Student: What surface does this 64-residue minibinder cover on its target, the SufBD protein from Eubacteriales?

The target sequence is: MDVMMERLYDKDTSIAYQYLQELERISEENDSLYPFLERFYEMISNEKYVIRVRGFRLFCKQAKWDAQNQLDERMTSAMVILNDEKPTAVRQALKALEDVAKHKPVLANVMREHVRAIDYMQYKDSMQGLIKKDIDRLLAML

The starting binder is: MIDYMSMSFKELVQSLSKLYREILKNGGKPSAYIKRELKRVDKALDRLERARSSSSSAAAEEEQ

The predicted pose of the binder on its target:
Amino acid sequence: MDVMMERLYDKDTSIAYQYLQELERISEENDSLYPFLERFYEMISNEKYVIRVRGFRLFCKQAKWDAQNQLDERMTSAMVILNDEKPTAVRQALKALEDVAKHKPVLANVMREHVRAIDYMQYKDSMQGLIKKDIDRLLAML
Amino acid sequence: MIDYMSMSFKELVQSLSKLYREILKNGGKPSAYIKRELKRVDKALDRLERARSSSSSAAAEEEQ
Repeated sequence: MDVMMERLYDKDTSIAYQYLQELERISEENDSLYPFLERFYEMISNEKYVIRVRGFRLFCKQAKWDAQNQLDERMTSAMVILNDEKPTAVRQALKALEDVAKHKPVLANVMREHVRAIDYMQYKDSMQGLIKKDIDRLLAML
Repeated sequence: MIDYMSMSFKELVQSLSKLYREILKNGGKPSAYIKRELKRVDKALDRLERARSSSSSAAAEEEQ
């Protein structure tokens, strides 16, 4: 099993979250994590929402480095997270898609379609306005 | 012999990237050499993680 992946699945959520943030910063600087793209994609279907979110965030961070369009092929399936039962997962996913919007203009139409389809009214009142703001912010980038 | 214990977190991740690229070239199977190097990187990452206190960060994911 991959040394890096073990740490992203760590039982101690504070360690795993710190590790996620460090990997995101590295992905902003270089392509070191791009070889793990398929692994990040696989995390998105995990039964635990925190793992799904960690995977999606790192997956989207690779958009800048994805010269072979491996991310493009997987994006529709990955965007299932936009319908997640956890509204905080939806918010983090919308934020993460901003990187895809910046680096993959060819995906703008499919992202717009999926983002507009989000039924944010299903979530509690305190989350609806926040998700609406996130949606509007992302759509303005598309 | 590479001195992983002196590396920063970023340098260790770059080392993992190189090792994983070699695994992919070998049909997804690590050689005996690659397995050894992965264990050494793992120990170096463990050392860095132990140096970092794991106090009170669990709630941070809930606020995003």

Tutor: A largely helical patch near the target's N-terminus. The binder's first helix lies across target Met4, Tyr19, Leu23, Ile26 and Leu33, and reaches Pro35 and Phe36. Its second helix passes target Val3 and Arg7. Structures and binding outcomes here are all computed predictions, with nothing measured. Each variant is compared with the template, the best design so far.

Student: Do Y20W and L24V together hurt or help binding?

Tutor: They are predicted to hurt. In the binder's first helix, Tyr20 rests against target Pro35 and Phe36 and hydrogen-bonds to Arg39, while Leu24 only grazes Pro35. Tryptophan is bulkier and lacks the hydroxyl, and valine is shorter. The variant cannot be placed reliably, and neither substitution can be blamed alone.

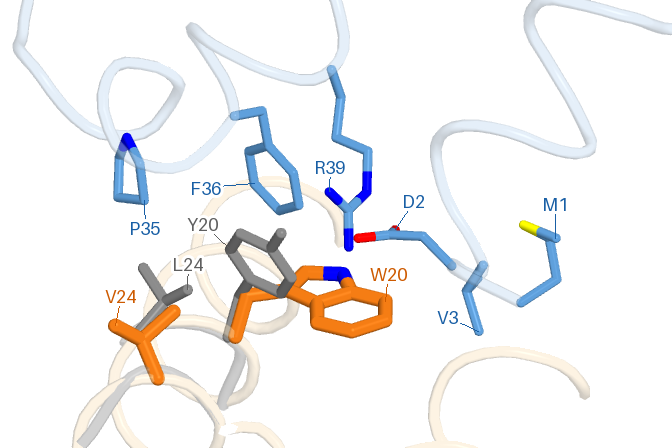
Y20W and L24V on the template's pose near target Pro35, Phe36 and Arg39, with old side chains gray, new ones orange and target residues blue. Only one of the repeated predictions is pictured each time, with dashes for its possible hydrogen bonds; the text counts only contacts that most of the models share.

Student: With F9E, would the complex be more or less stable?

Tutor: Far less stable, by prediction. Binder Phe9, in the first helix, nestles among target Tyr19, Glu22, Leu23 and Ile26. With glutamate, no dependable arrangement emerges, probably because a charge replaces the ring in a mostly oily site.

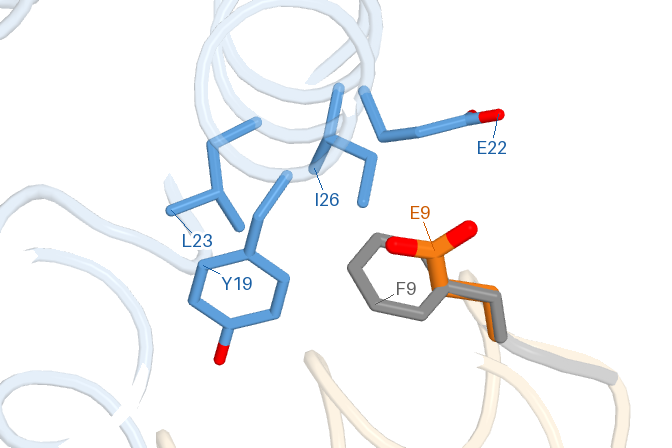
F9E overlaid on the template's pose, with target Tyr19, Glu22, Leu23 and Ile26.

Student: Would L16F with D42A strengthen the binder's grip?

Tutor: No, the modelled grip weakens. Binder Leu16, in the first helix, touches target Val3 and Met4. Binder Asp42, in the second, forms a salt bridge and a backbone hydrogen bond with target Arg7, though it sits near the like-charged Glu6. The variant's placement is uncertain, so the larger ring, the lost charge or both could be responsible.

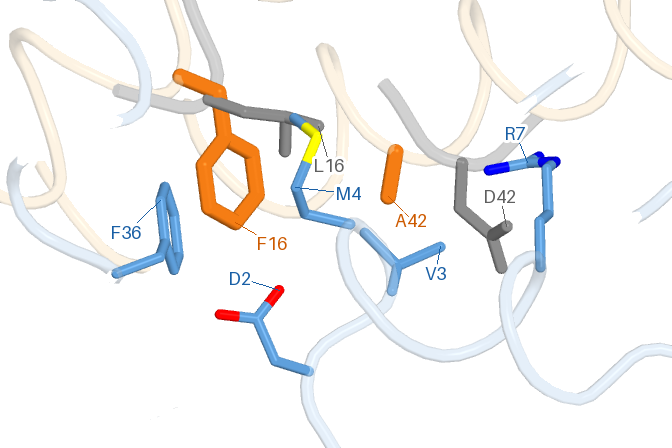
L16F and D42A near target Val3, Met4, Arg7 and Phe36.

Student: What does Q14M do to binding strength?

Tutor: Predicted strength increases, and this becomes the template. Glutamine and methionine at this first-helix position both just brush target Asn30 and Ser32, so contacts don't explain the gain. Methionine's liking for helices may contribute.

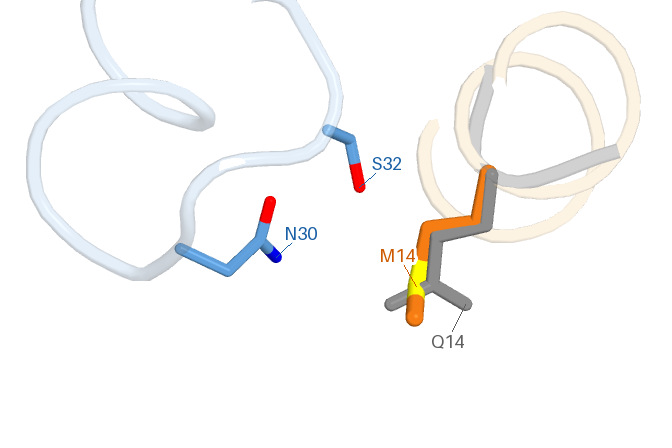
Q14M beside target Asn30 and Ser32.

Student: Does E61A hurt or help?

Tutor: It helps in the prediction, and is carried forward. Neither residue holds a steady target contact from this spot near the binder's C-terminus. Elsewhere, binder Tyr20 leaves target Pro35, meets Asp2 and hydrogen-bonds to the Val3 backbone. Any benefit seems indirect.

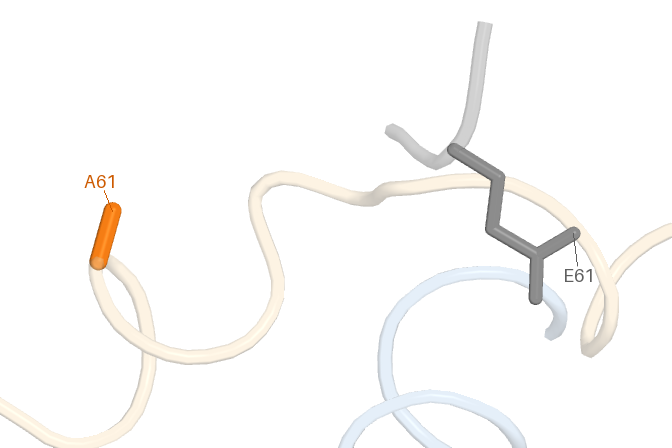
E61A with the old binder laid onto the new pose, and no target residue close enough to draw.

Student: Would F9K make the complex more or less stable?

Tutor: Much less stable, as computed. Binder Phe9's fit against target Tyr19, Leu23 and Ile26 gives way to an unreliable placement. Lysine could in principle pair with target Glu22, but a positive charge appears no better a replacement for the ring than a negative one.

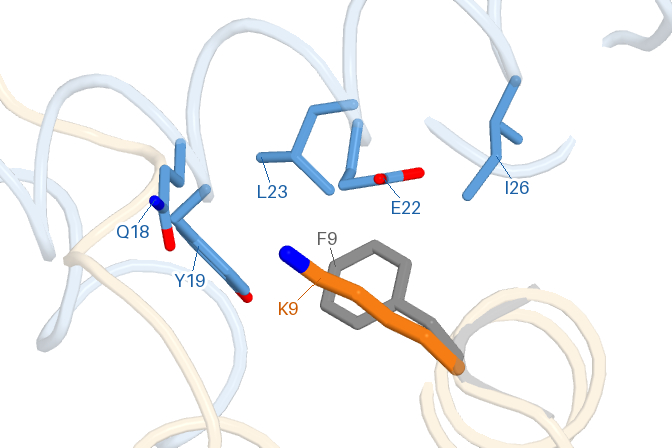
F9K overlaid on the template's pose, with target Tyr19, Glu22, Leu23 and Ile26.

Student: Would E62Y tighten the grip?

Tutor: No, it is expected to loosen it greatly. Binder Glu62, at the far end of the second helix, lies against target Tyr17, forms a salt bridge with Arg54 and makes a backbone hydrogen bond to Gln92. Tyrosine keeps no lasting contact. Binder Phe9 also loses target Leu23 and Ile26, and Val13 loses Leu33, so the damage may extend to the hydrophobic core despite minor gains elsewhere.

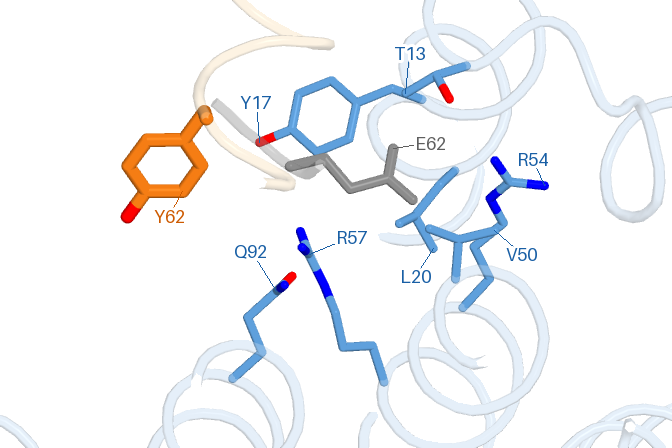
E62Y near target Tyr17, Arg54 and Gln92.

Student: How do F9R and E63A together affect binding strength?

Tutor: Predicted strength falls sharply, with no trustworthy placement. The binder gives up Phe9's ring and also Glu63, which touches target Thr13 and Val50 and pairs with Arg54. The other charged replacements for Phe9 make arginine a suspect, but its share isn't isolated.

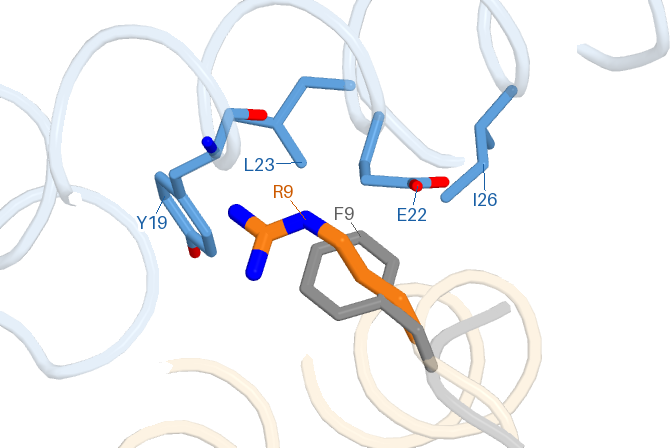
F9R overlaid on the template's pose, with target Tyr19, Glu22, Leu23 and Ile26.

Student: Does V13F hurt or help?

Tutor: It hurts badly in the prediction. Binder Val13, one turn from Phe9, fits among target Met4, Leu23, Ile26 and Leu33. With phenylalanine the binder finds no convincing seat. Both side chains are hydrophobic, so the likely problem is size.

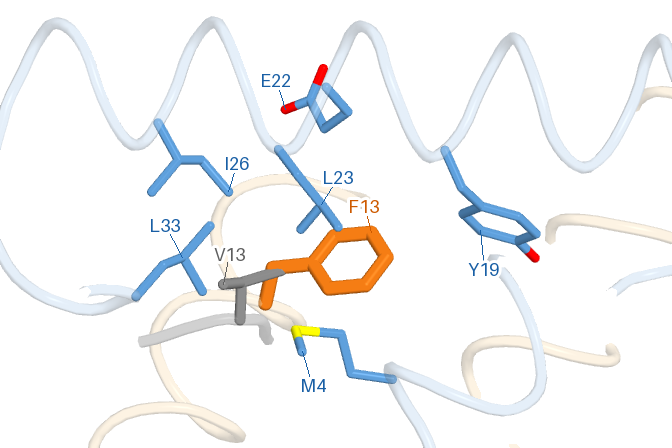
V13F among target Met4, Leu23, Ile26 and Leu33.

Student: Is the complex more or less stable with D46G?

Tutor: Far less stable, according to the model. Binder Asp46, in the second helix, forms a salt bridge with target Arg7, which glycine hardly reaches. Losing the side chain may matter, as may glycine's tendency to loosen a helix.

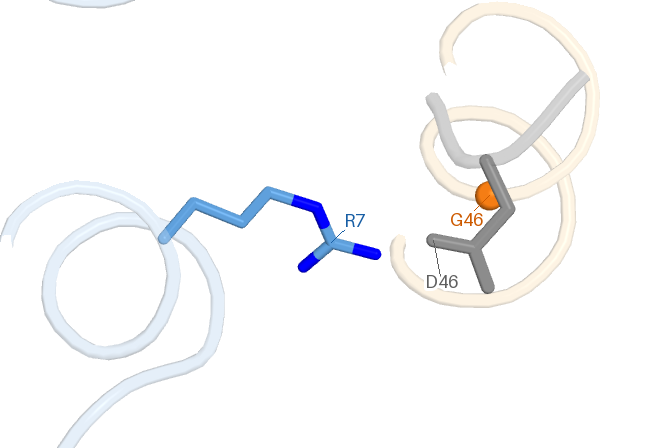
D46G beside target Arg7.

Student: Would S17G strengthen the grip?

Tutor: Yes, the predicted grip strengthens, and this is the new template. Binder Ser17, in the first helix, hydrogen-bonds to the backbone of target Ser32, whereas glycine only skims Ser32, Pro35 and Phe36. The binder shifts, bringing its Met14 against target Ser32, Leu16 against Phe36 and Tyr20 against Arg39, while some contacts with Asp2, Val3 and Met4 go. Removing the side chain plausibly lets the helix settle better.

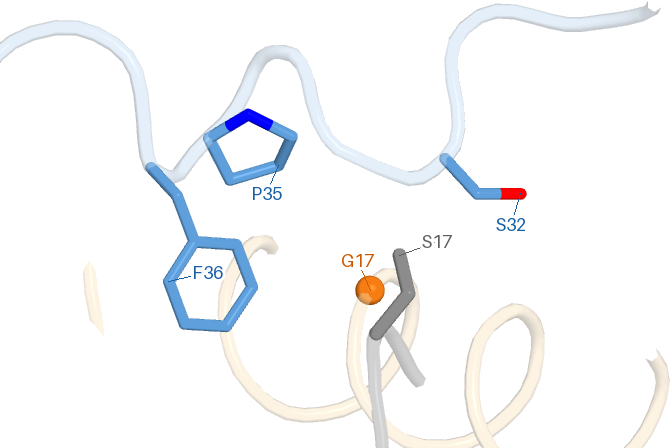
S17G beside target Ser32, Pro35 and Phe36.

Student: What is the impact of S53A on binding strength?

Tutor: Predicted strength is essentially unaffected, so the template stays. Neither serine nor alanine at this second-helix position keeps in contact with the target.

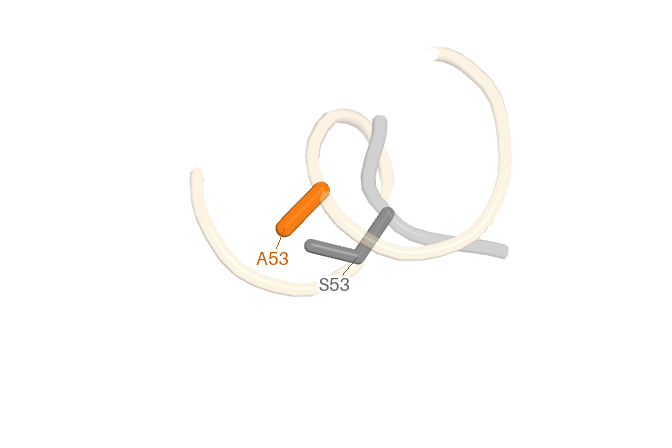
S53A, with no target residue close enough to draw.

Student: Do L16Y and D46L together hurt or help?

Tutor: They are predicted to help, and both join the template. Binder Tyr16 keeps leucine's contacts with target Met4 and Phe36 and adds Asp2. Binder Leu46 trades the Arg7 salt bridge for contact with Val3. Binder Val13 regains target Met4, and Leu45 meets Met4 and Tyr19. Broader nonpolar contact may explain the gain, though neither substitution can claim it alone. That salt bridge is apparently dispensable here, so glycine's trouble at position 46 may have been missing bulk or added flexibility.

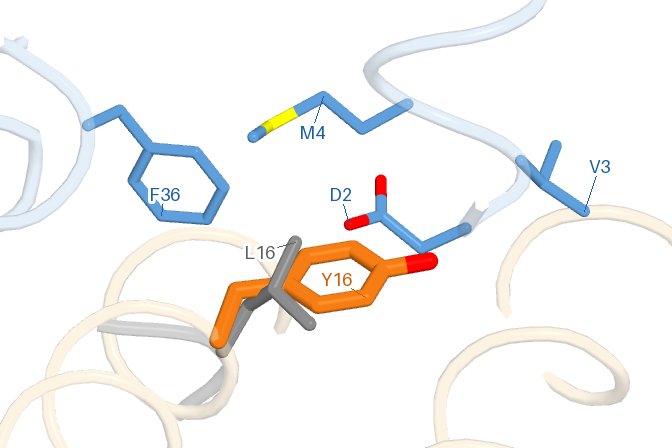
L16Y near target Asp2, Val3, Met4 and Phe36.

Student: Would K10E leave the complex more or less stable?

Tutor: About equally stable in the model, and it isn't kept. Binder Lys10, in the first helix, leans on target Ile26 and pairs with Glu29. Glutamate still touches Ile26, but pairs with Arg25 and hydrogen-bonds to Asn30. This edge seems to offer a partner for either charge.

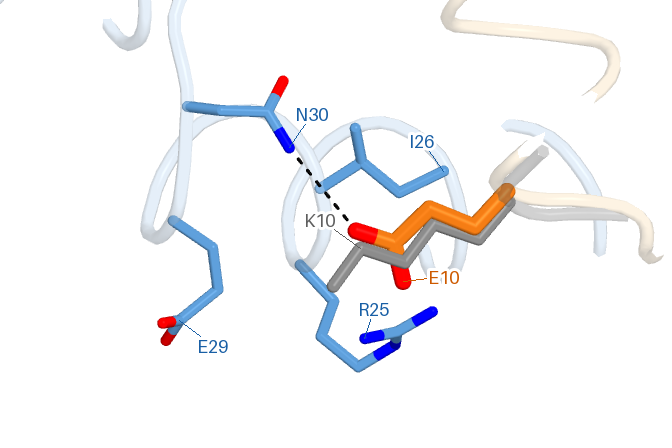
K10E near target Arg25, Ile26, Glu29 and Asn30.

Student: Would R52K improve the grip?

Tutor: No, predicted binding stays roughly where it was, and arginine remains. Binder Arg52, in the second helix, forms a salt bridge with target Glu22, while lysine merely brushes Gln18. The bridge seems to add little.

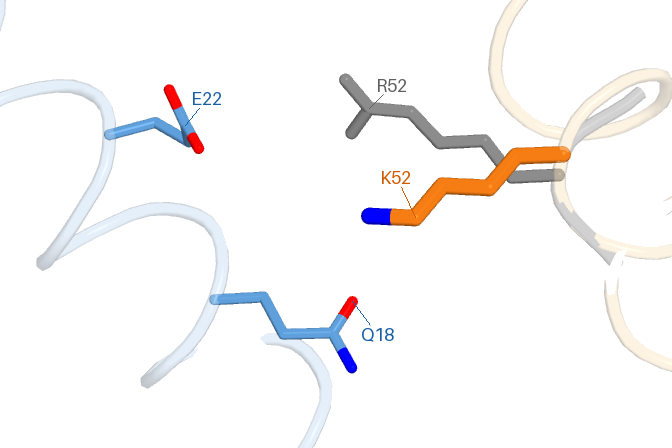
R52K near target Gln18 and Glu22.

Student: What does Y20V do to binding strength?

Tutor: Computed strength decreases. Binder Tyr20 now hydrogen-bonds to target Asp2 and lies against Phe36 and Arg39. Valine touches Pro35 and Phe36 but has neither the reach nor the hydroxyl. Binder Val13 and Leu45 also lose target Met4, and Leu45 loses Tyr19, suggesting that the tyrosine helps position both helices.

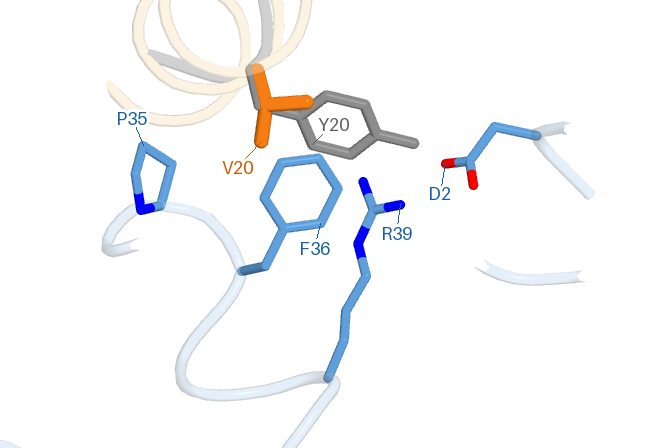
Y20V near target Asp2, Pro35, Phe36 and Arg39.

Student: Does R52S hurt or help?

Tutor: Neither, by prediction, so the template is unchanged. Serine drops the bridge to target Glu22 and makes no steady contact of its own. Even a positive charge looks optional at this binder position.

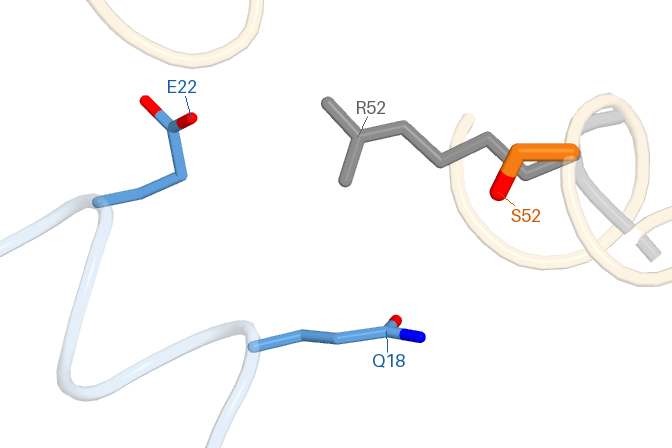
R52S near target Gln18 and Glu22.

Student: With Y16W and R52N, is the complex more or less stable?

Tutor: It is predicted to be less stable. Binder Trp16 keeps target Asp2, Met4 and Phe36, adds Met5 and Leu33, and hydrogen-bonds to Asp2. However, binder Asn52 loses the Glu22 bridge, and Leu45 loses target Tyr19. Since position 52 tolerates other substitutions, the bulky tryptophan is the likelier cause, though it isn't tested alone. Extra contacts need not mean a better fit.

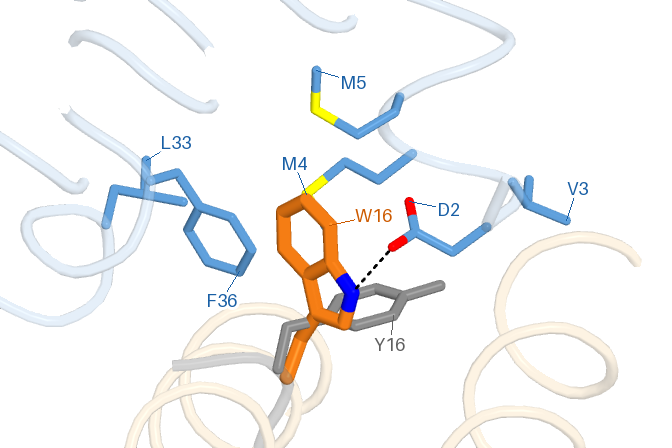
Y16W among target Asp2, Met4, Met5, Leu33 and Phe36.

Student: Would G17D strengthen the grip?

Tutor: No, the expected grip is far weaker, and the binder's placement becomes unreliable. Binder Gly17 sits just off target Ser32, Pro35 and Phe36. Aspartate probably forces bulk and charge into a space where even serine does less well than glycine.

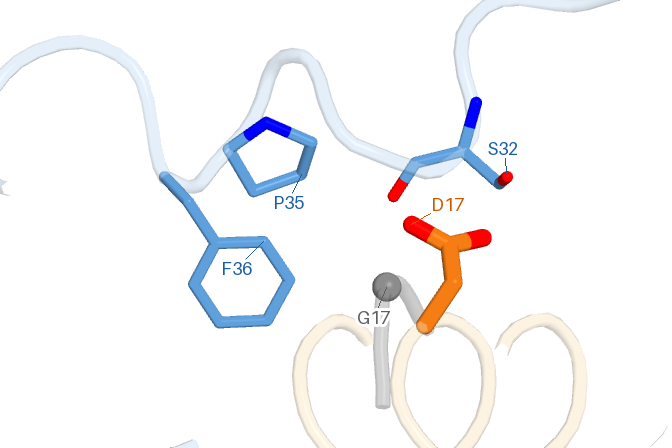
G17D beside target Ser32, Pro35 and Phe36.

Student: Which design comes out best overall?

Tutor: The template carrying Q14M, L16Y, S17G, D46L and E61A. It is predicted to bind far better than the starting design, and its interface is modelled with confidence.

Its sequence is: MIDYMSMSFKELVMSYGKLYREILKNGGKPSAYIKRELKRVDKALLRLERARSSSSSAAAAEEQ

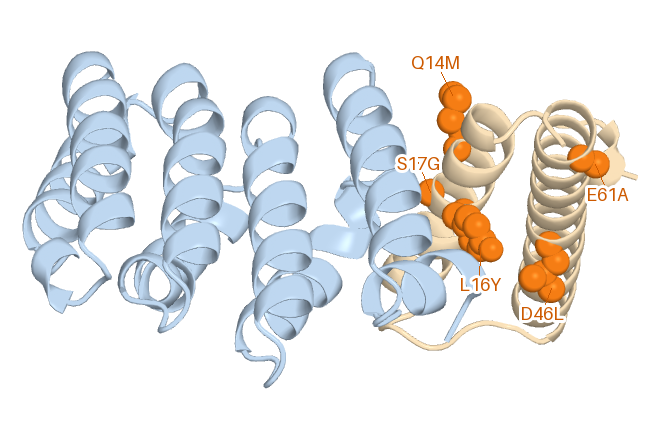
The whole final complex, with the target pale blue, the binder pale orange and side chains that differ from the start as orange spheres.

Student: So what does this target want from a binder?

Tutor: The predictions favor a closely fitted hydrophobic face on the first helix: an aromatic ring at binder position 9 against target Tyr19, Leu23 and Ile26, and a compact valine at 13 among Met4, Leu23, Ile26 and Leu33. They prefer glycine at 17, methionine at 14, and tyrosine at 20 reaching target Asp2, Phe36 and Arg39.

They also favor Tyr16 and Leu46 as a pair, covering target Met4, Phe36 and Val3 alongside binder Leu45. Binder Glu49 pairs with target Arg7, though it is never varied. Near the C-terminus, alanine is preferred at 61 and glutamate over tyrosine at 62. Positions 10, 52 and 53 look tolerant.

They disfavor charge at 9, a large ring at 13, aspartate at 17, valine at 20, glycine at 46 and, less certainly, tryptophan at 16 or 20.